Designing a nanobody against the mRNA interferase RelE/StbE

The binding site on the bacterial mRNA interferase RelE/StbE posed a problem of mixed chemistry. Aromatic and aliphatic side chains from its helices and strands lay among arginines, lysines and aspartates, so a binder had to accommodate both oily and charged groups on one surface.

The target sequence was: MAERKRLDFSISFRRAYQQLPAEIQAKVDKQLRLFKNNPGHPSLKIHPIRGTDGIWEAYVDIHYRFTFEIHKDWYLFRMVGTHDILKKEARR

The starting nanobody was: QVQLVETGGGLVQPGGSLRLSCAASGFIFRLHNMGWARQVPGKGLEWVSRIYALDDTDYQDSVKGRFTISRDNAKSTVYLQMNSLKPEDTAVYYCAKLAGGGSNEADLWGQGTQVTVSS

The two are predicted to dock like this:
């Protein structure tokens, strides 16, 4: 039986999430549950972030995104916020 | 102040049930992985069950089918429903906050609650 990959969250993700408006937190929660059930769900619009090694992004809404890594048995959610935070993922 | 406070322990006969509660405060509860461990007399500390953010769970083999871990994010509370209790389930049960970021190690423990299963 295939086992779904577990979801885990970085400290940075948790801190950013805590600072989001409650409405956006609810949208993030919804998108995370879609991700858990089917990472291929069209509303997630998952794609790799150019200039990074293995960092991906998914949509929350038109202004908000989250980023993640794919591991063998689990996903690490790295950051959530607006477009500006995603530029930091591409820089080193 | 980050805290975990367990309640619900007690004395129960074999075959009985108890529900443990763990009230959490001082951190954003819904994104933290949580767990229950127990200290069995004469043995070291062992994991019983974990509940992850978004409600995936795991259990040690000896409690599968008898114990159910759950969480209520609105109340920042983790539960352990223990059914069909056996004398070997006698232990101090500890709630734990897991470190996350890929680690299942605890970074905070509660004070523990005694569960005694005896005729």
């Amino acid at each position: 039986m295939a086992e779904r990959k577990r979801l885990d969250f970085s400290i940075s993700f948790r801190r950013a999430y805590q600072q989001l408006p409650a409405e956006i937190q609810a949208k993030v929660d919804k998108q995370l549950r879609l991700f858990k059930n089917n990472p291929g769900h069209p509303s997630l619009k998952i794609h790799p972030i150019r200039g990074t090694d293995g960092i991906w992004e998914a949509y929350v809404d038109i202004h908000y995104r989250f980023t993640f890594e794919i591991h063998k048995d689990w996903y690490l959610f790295r950051m959530v916020g607006t477009h500006d935070i995603l530029k930091k993922e591409a820089r080193r | 102040q980050v805290q975990l406070v367990e309640t619900g322990g007690g004395l129960v006969q074999p075959g009985g049930s108890l529900r443990l509660s763990c009230a959490a405060s001082g951190f954003i509860f819904r994104l933290h992985n949580m767990g229950w461990a127990r200290q069995v007399p004469g043995k070291g500390l062992e994991w019983v069950s974990r509940i992850y953010a978004l409600d995936d769970t795991d259990y040690q083999d000896s409690v599968k089918g008898r114990f159910t871990i759950s969480r209520d994010n609105a109340k920042s509370t983790v539960y352990l429903q223990m059914n069909s209790l056996k004398p070997e389930d006698t232990a101090v049960y500890y709630c734990a906050k897991l470190a996350g970021g890929g680690s299942n190690e605890a970074d905070l423990w509660g004070q523990g609650t005694q569960v005694t299963v005896s005729s």

All structures and effects on binding described here were computed, not measured. Residues are numbered sequentially along each chain, without an antibody numbering scheme. The nanobody met the target through its three binding loops, CDR1, CDR2 and CDR3. A script made each edit on the best design so far, called the template, and each outcome is relative to that template.

1. The first design changed histidine 32 to tryptophan in CDR1, where the histidine rested against the target's Arg14. It ranked worse, and the template stayed. The nanobody could no longer be placed reliably on the target, perhaps because the larger ring system did not fit beside the arginine.

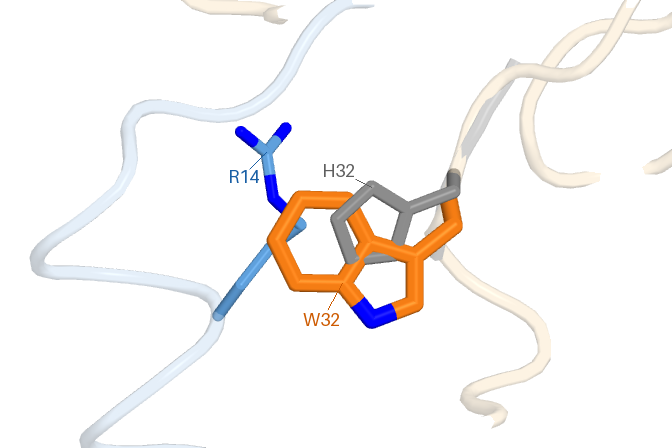
Histidine 32 to tryptophan, with the old side chain gray, the new one orange and the target's Arg14 blue. The close-ups each come from a single predicted structure, whose polar contacts are dashed; a bond that most other predictions lack is treated as absent in the text.

2. In CDR3, the edit of serine 103 to histidine replaced a residue that only grazed the target's Asp8. The ranking was essentially unchanged, and serine was retained. Histidine also just brushed Asp8, suggesting that neither side chain contributed much.

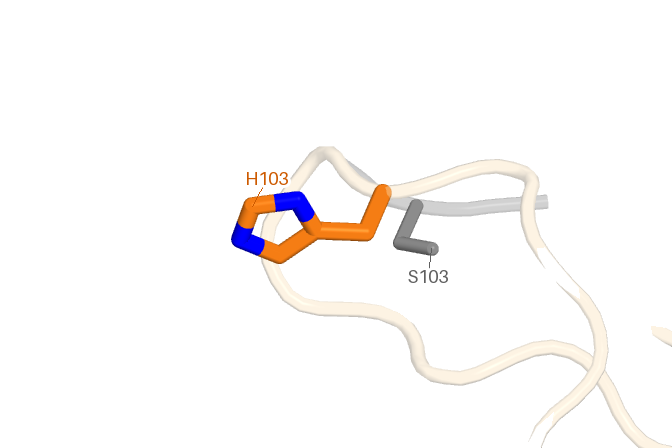
Serine 103 to histidine, with no target residue close enough to draw.

3. Next came isoleucine 28 to glutamate, at a CDR1 position lying against Tyr17 and Gln18 on a target helix. The edit was predicted to weaken binding and was dropped. No dependable bound arrangement emerged. A carboxylate was probably a poor substitute for hydrocarbon against the tyrosine ring.

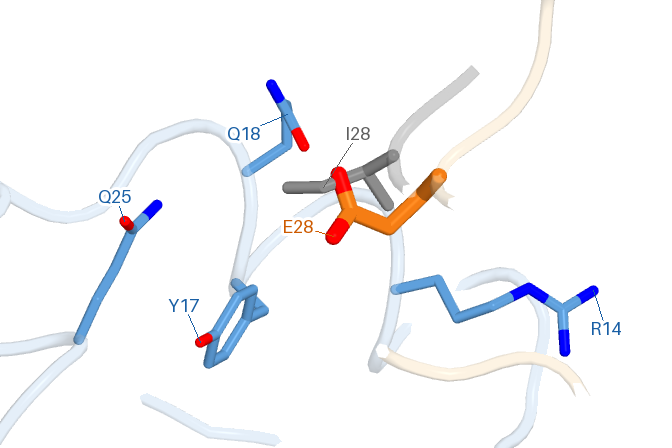
Isoleucine 28 to glutamate, with the target's Arg14, Tyr17, Gln18 and Gln25.

4. This design changed leucine 54 to tyrosine in CDR2. The leucine touched the target's Leu7, Leu32 and Lys36, and its backbone hydrogen-bonded to Lys36. The design ranked better and became the template. Tyrosine lost the backbone bond but kept the packing, extended it to the target's Phe9 and Arg33, and hydrogen-bonded to Asp29. Elsewhere, binder Asp56 settled against target Arg6, while binder Arg30 lost its hydrogen bond to target Tyr17. The larger ring probably filled this partly hydrophobic patch more completely.

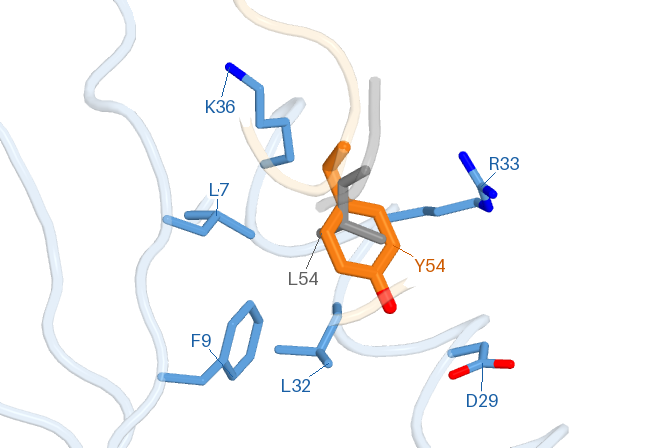
Leucine 54 to tyrosine, among the target's Leu7, Phe9, Asp29, Leu32, Arg33 and Lys36.

5. Also in CDR2, aspartate 56 to tyrosine replaced a residue that leaned on the target's Arg6 and formed a salt bridge with Lys36. Predicted binding stayed about the same, so the template stood. Tyrosine kept the Arg6 contact without the salt bridge, and binder Tyr54 lost its packing against Lys36. The ring's contact with the arginine may have offset those losses.

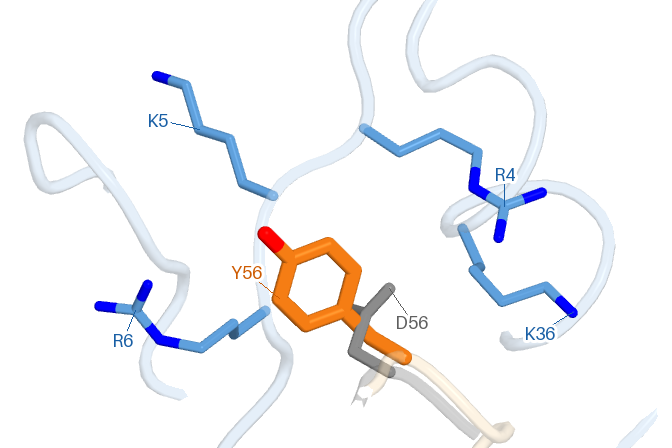
Aspartate 56 to tyrosine, with the target's Arg4, Lys5, Arg6 and Lys36.

6. The edit of tyrosine 52 to asparagine altered another CDR2 residue lying against the target's Arg6. This design ranked far worse and was set aside. Its position on the target was uncertain. An aromatic ring offers an arginine a broad face to rest on, which a short amide probably could not supply.

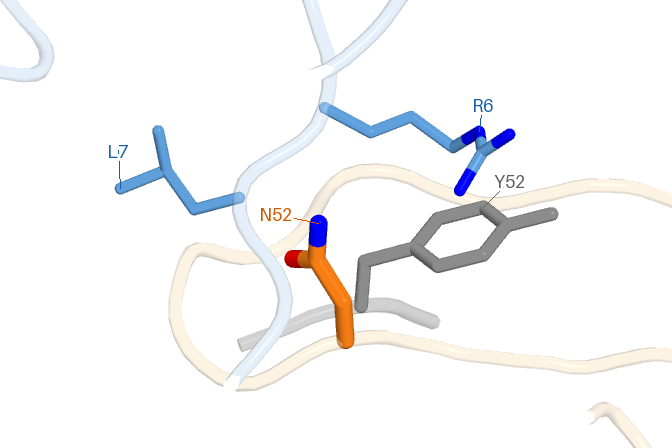
Tyrosine 52 to asparagine, beside the target's Arg6 and Leu7.

7. Back in CDR1, the edit was arginine 30 to lysine. The arginine formed a salt bridge with the target's Asp29 and sat near the like charge of target Arg33. Lysine was predicted to stabilize the complex and was carried forward. It kept the salt bridge and both packed against and hydrogen-bonded to target Tyr17, although binder Tyr54 lost its bond to Asp29. The smaller cation may have fitted better while easing repulsion from Arg33.

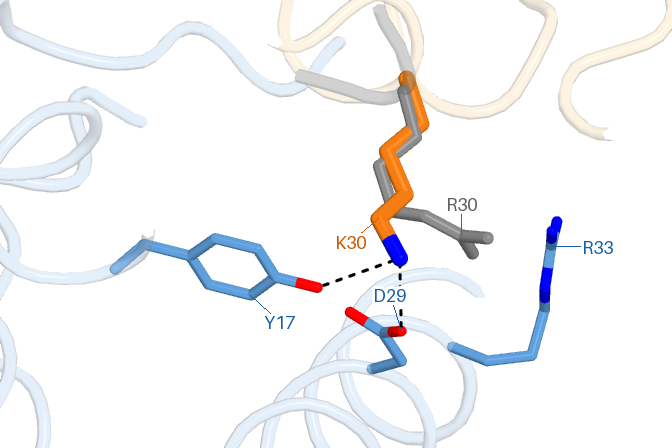
Arginine 30 to lysine, with the target's Tyr17, Asp29 and Arg33.

8. This design changed isoleucine 28 to threonine, where the isoleucine now touched the target's Arg14, Tyr17 and Gln18. It ranked worse and was not kept. Threonine stayed against Tyr17 and hydrogen-bonded to Gln18, but no longer packed against Arg14 or Gln18. Binder Tyr54 regained its bond to target Asp29. As with glutamate, a polar group apparently could not replace the nonpolar surface.

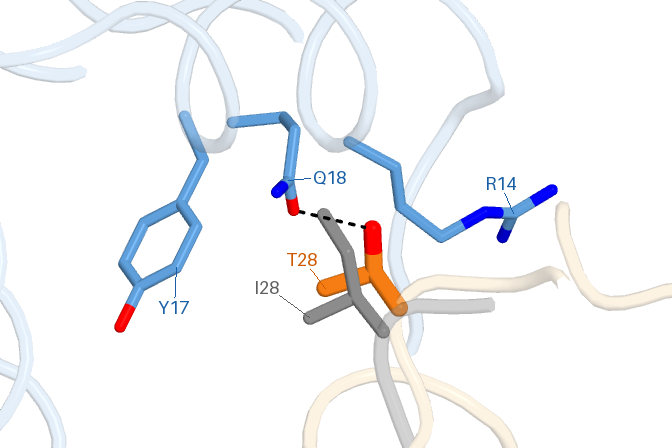
Isoleucine 28 to threonine, with the target's Arg14, Tyr17 and Gln18.

9. In CDR3, glycine 101 to glutamine added a side chain where the binder's backbone hydrogen-bonded to the target's Asp8 and to the backbone of Phe9. The edit was predicted to destabilize the complex greatly, and glycine stayed. Glutamine kept the Asp8 bond and reached target Ser10 and Leu76, but the Phe9 bond disappeared. Binder Ala99 also lost its backbone bond to target Arg14, and binder Asp56 left Arg6, while binder Tyr54 gained bonds to Asp29 and Lys36. The side chain probably displaced a closely fitted loop.

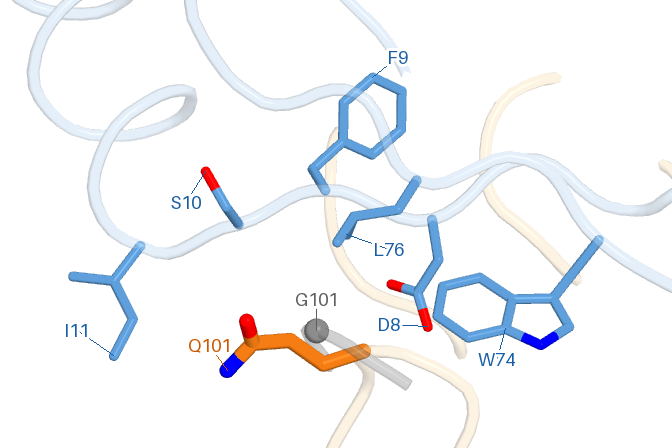
Glycine 101 to glutamine, near the target's Asp8, Phe9, Ser10 and Leu76.

10. The next edit, tyrosine 54 to aspartate, replaced the ring lying among the target's Leu7, Phe9, Leu32, Arg33 and Lys36. Binding was predicted to weaken sharply, so tyrosine remained. Aspartate touched Leu7 and Lys36, hydrogen-bonding to the backbone of the former and forming a salt bridge with the latter. These polar gains apparently fell well short of repaying the packing lost at Phe9, Leu32 and Arg33.

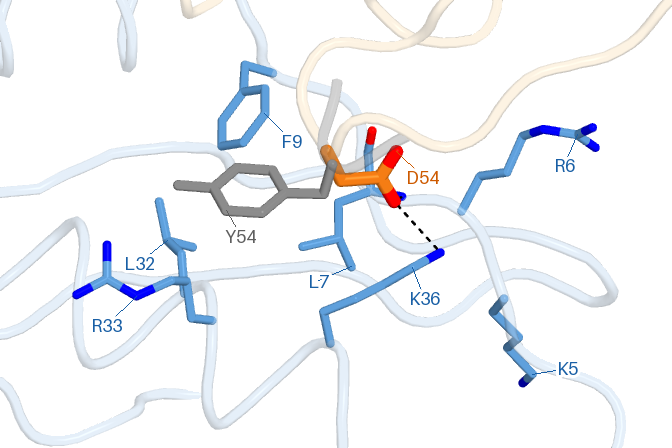
Tyrosine 54 to aspartate, with the target's Leu7, Phe9, Leu32, Arg33 and Lys36.

11. Another design changed tyrosine 54 to lysine, starting from the same contacts around the target's Leu7, Phe9 and Leu32. It ranked far worse and was discarded. No trustworthy model of the complex resulted. Lysine probably brought charge into a patch suited to neutral bulk, close to the target's positive Arg33 and Lys36.

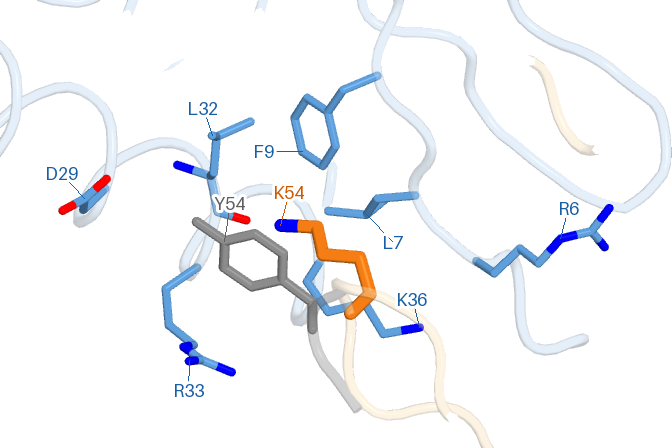
Tyrosine 54 to lysine, laid onto the template's pose near the target's Leu7, Phe9, Leu32 and Arg33.

12. The edit of glycine 102 to histidine fell on a CDR3 residue whose backbone hydrogen-bonded to the target's Asp8. It was predicted to destabilize the complex and was not adopted. Histidine preserved that bond and added packing and a hydrogen bond with target Trp74. However, the backbone bonds from binder Ala99 to target Arg14 and from binder Gly101 to target Phe9 were lost, suggesting that the loop had shifted to make room.

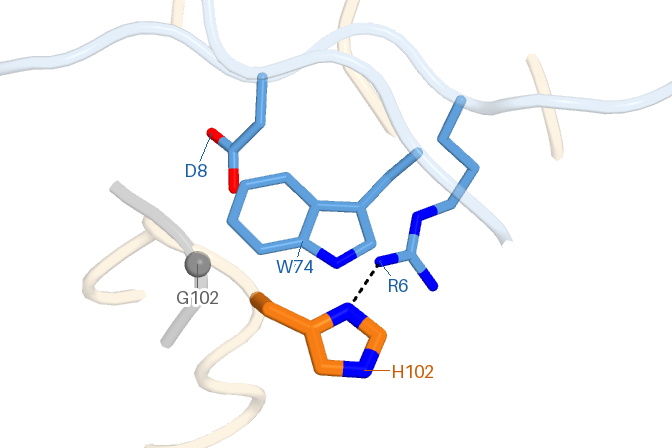
Glycine 102 to histidine, with the target's Arg6, Asp8 and Trp74.

13. In CDR1, lysine 30 to glycine replaced the residue that engaged the target's Tyr17 and Asp29. The design ranked far worse, leaving the template unchanged. Glycine made no lasting contact. The binder's Ala99 and Gly101 lost their backbone bonds to target Arg14 and Phe9, and its Asp56 left Arg6, although its Tyr54 gained contacts with Asp29 and Lys36. A long cationic side chain here may have helped seat the whole nanobody.

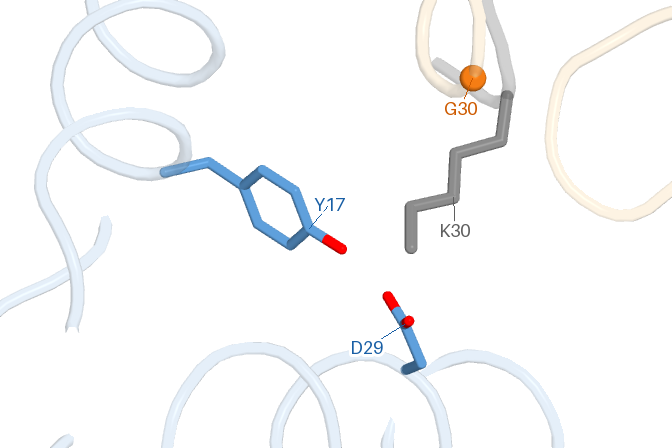
Lysine 30 to glycine, beside the target's Tyr17 and Asp29.

14. This design changed alanine 106 to proline, at a CDR3 position with no persistent target contact. The edit was predicted to strengthen binding and entered the template. Proline had no steady partner either, so the contacts did not explain the gain. Its ring restricts backbone motion and might have favored the loop's bound shape.

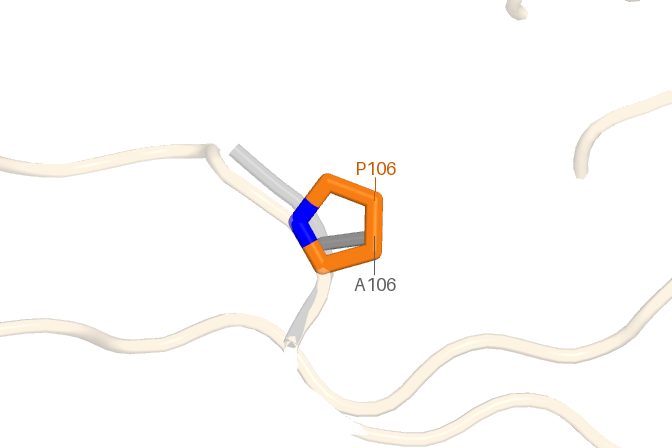
Alanine 106 to proline, with no target residue close enough to draw.

15. On the new template, glycine 101 to glutamine came up again, with the glycine backbone still bonded to the target's Asp8 and Phe9. The design ranked worse and was dropped. Glutamine held Asp8 and touched target Ser10, and binder Asp56 gained a salt bridge with target Arg4. Once more, the Phe9 bond and binder Ala99's bond to target Arg14 vanished, consistent with a loop that had little room for a side chain.

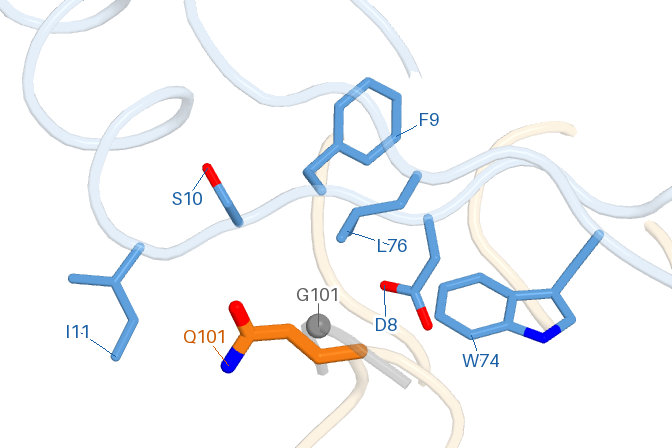
Glycine 101 to glutamine, with the target's Asp8, Phe9, Ser10 and Ile11.

16. In CDR2, aspartate 56 to glutamine replaced the residue touching the target's Arg6 and pairing with Lys36. A large destabilization of the complex was predicted, and aspartate stayed. Glutamine lost the salt bridge but lay against Arg6 and Lys36 and hydrogen-bonded to the target backbone at Lys5 and Leu7. Binder Tyr54 gained bonds to target Asp29 and Lys36. The contacts left this result unexplained, since tyrosine had given up the same salt bridge without evident cost on an earlier template.

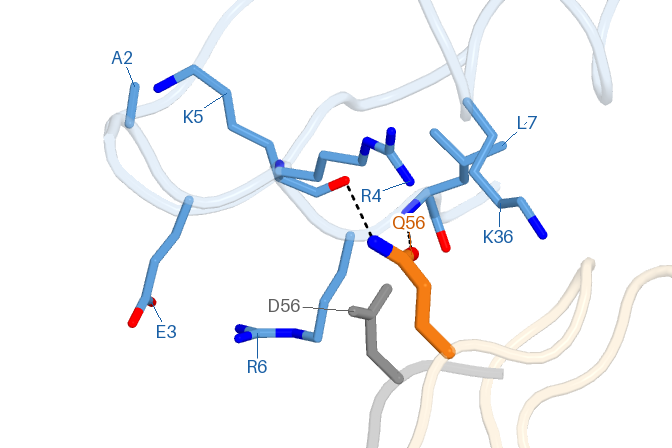
Aspartate 56 to glutamine, near the target's Lys5, Arg6, Leu7 and Lys36.

17. The edit of tyrosine 54 to lysine recurred on the proline-containing template, where the ring touched the target's Leu7, Phe9, Leu32 and Arg33. It was predicted to weaken binding greatly and was rejected. The bound arrangement was again uncertain, suggesting that the change in CDR3 had not made a charge here tolerable.

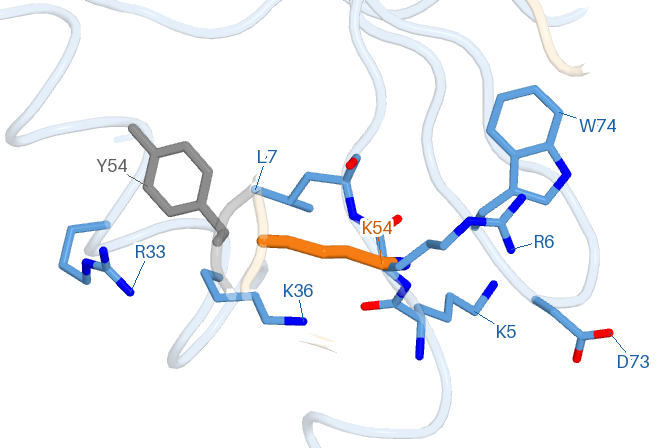
Tyrosine 54 to lysine, laid onto the template's pose near the target's Arg6, Leu7, Arg33 and Lys36.

18. This design changed tyrosine 54 to arginine, replacing the same ring against the target's Leu7, Phe9, Leu32 and Arg33. It ranked far worse, and the template stood. The nanobody could not be placed with confidence. Arginine is large and has a flat end group, so the result suggested that size could not compensate for charge here.

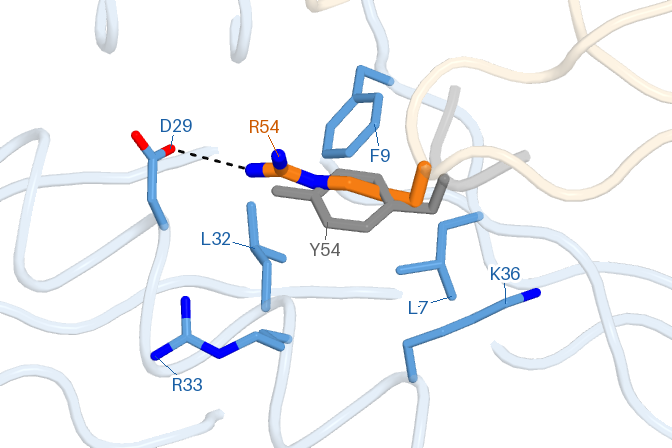
Tyrosine 54 to arginine, among the target's Leu7, Phe9, Asp29, Leu32, Arg33 and Lys36.

The best overall was design 14, which combined leucine 54 to tyrosine, arginine 30 to lysine and alanine 106 to proline. It ranked far better than the starting nanobody, and its interface was predicted with confidence.

Its sequence was: QVQLVETGGGLVQPGGSLRLSCAASGFIFKLHNMGWARQVPGKGLEWVSRIYAYDDTDYQDSVKGRFTISRDNAKSTVYLQMNSLKPEDTAVYYCAKLAGGGSNEPDLWGQGTQVTVSS

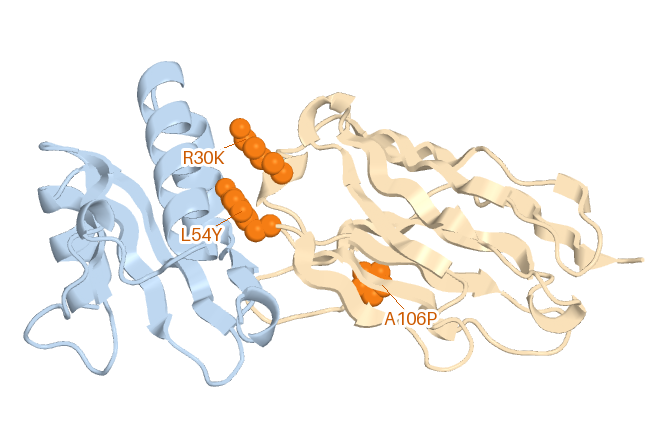
The whole final complex, with the target pale blue, the binder pale orange and side chains that differ from the start as orange spheres.

In CDR2, the predictions favored a large, neutral side chain at position 54, covering the target's Leu7, Phe9, Leu32 and Arg33. Tyrosine outranked leucine, and every charged replacement fared far worse. They also favored aromatic Tyr52 against target Arg6. Position 56 accepted aspartate or tyrosine, but not glutamine.

In CDR1, they favored nonpolar Ile28 against target Tyr17, Lys30 linking target Tyr17 and Asp29, and histidine over tryptophan at position 32. The binder's Leu31 lay against the target's Phe9, Phe13, Arg14 and Tyr17, and its Asn33 bonded to Asp8, but neither was edited.

In CDR3, they favored glycines at 101 and 102, which with Ala99 offered backbone bonds to the target's Asp8, Phe9 and Arg14, and proline at 106, away from the contacts. Overall, the predictions argued against charge at 54, polar replacements at 28, shrinking 52 to asparagine or 30 to glycine, and added bulk at the CDR3 glycines, even when an edit created new contacts.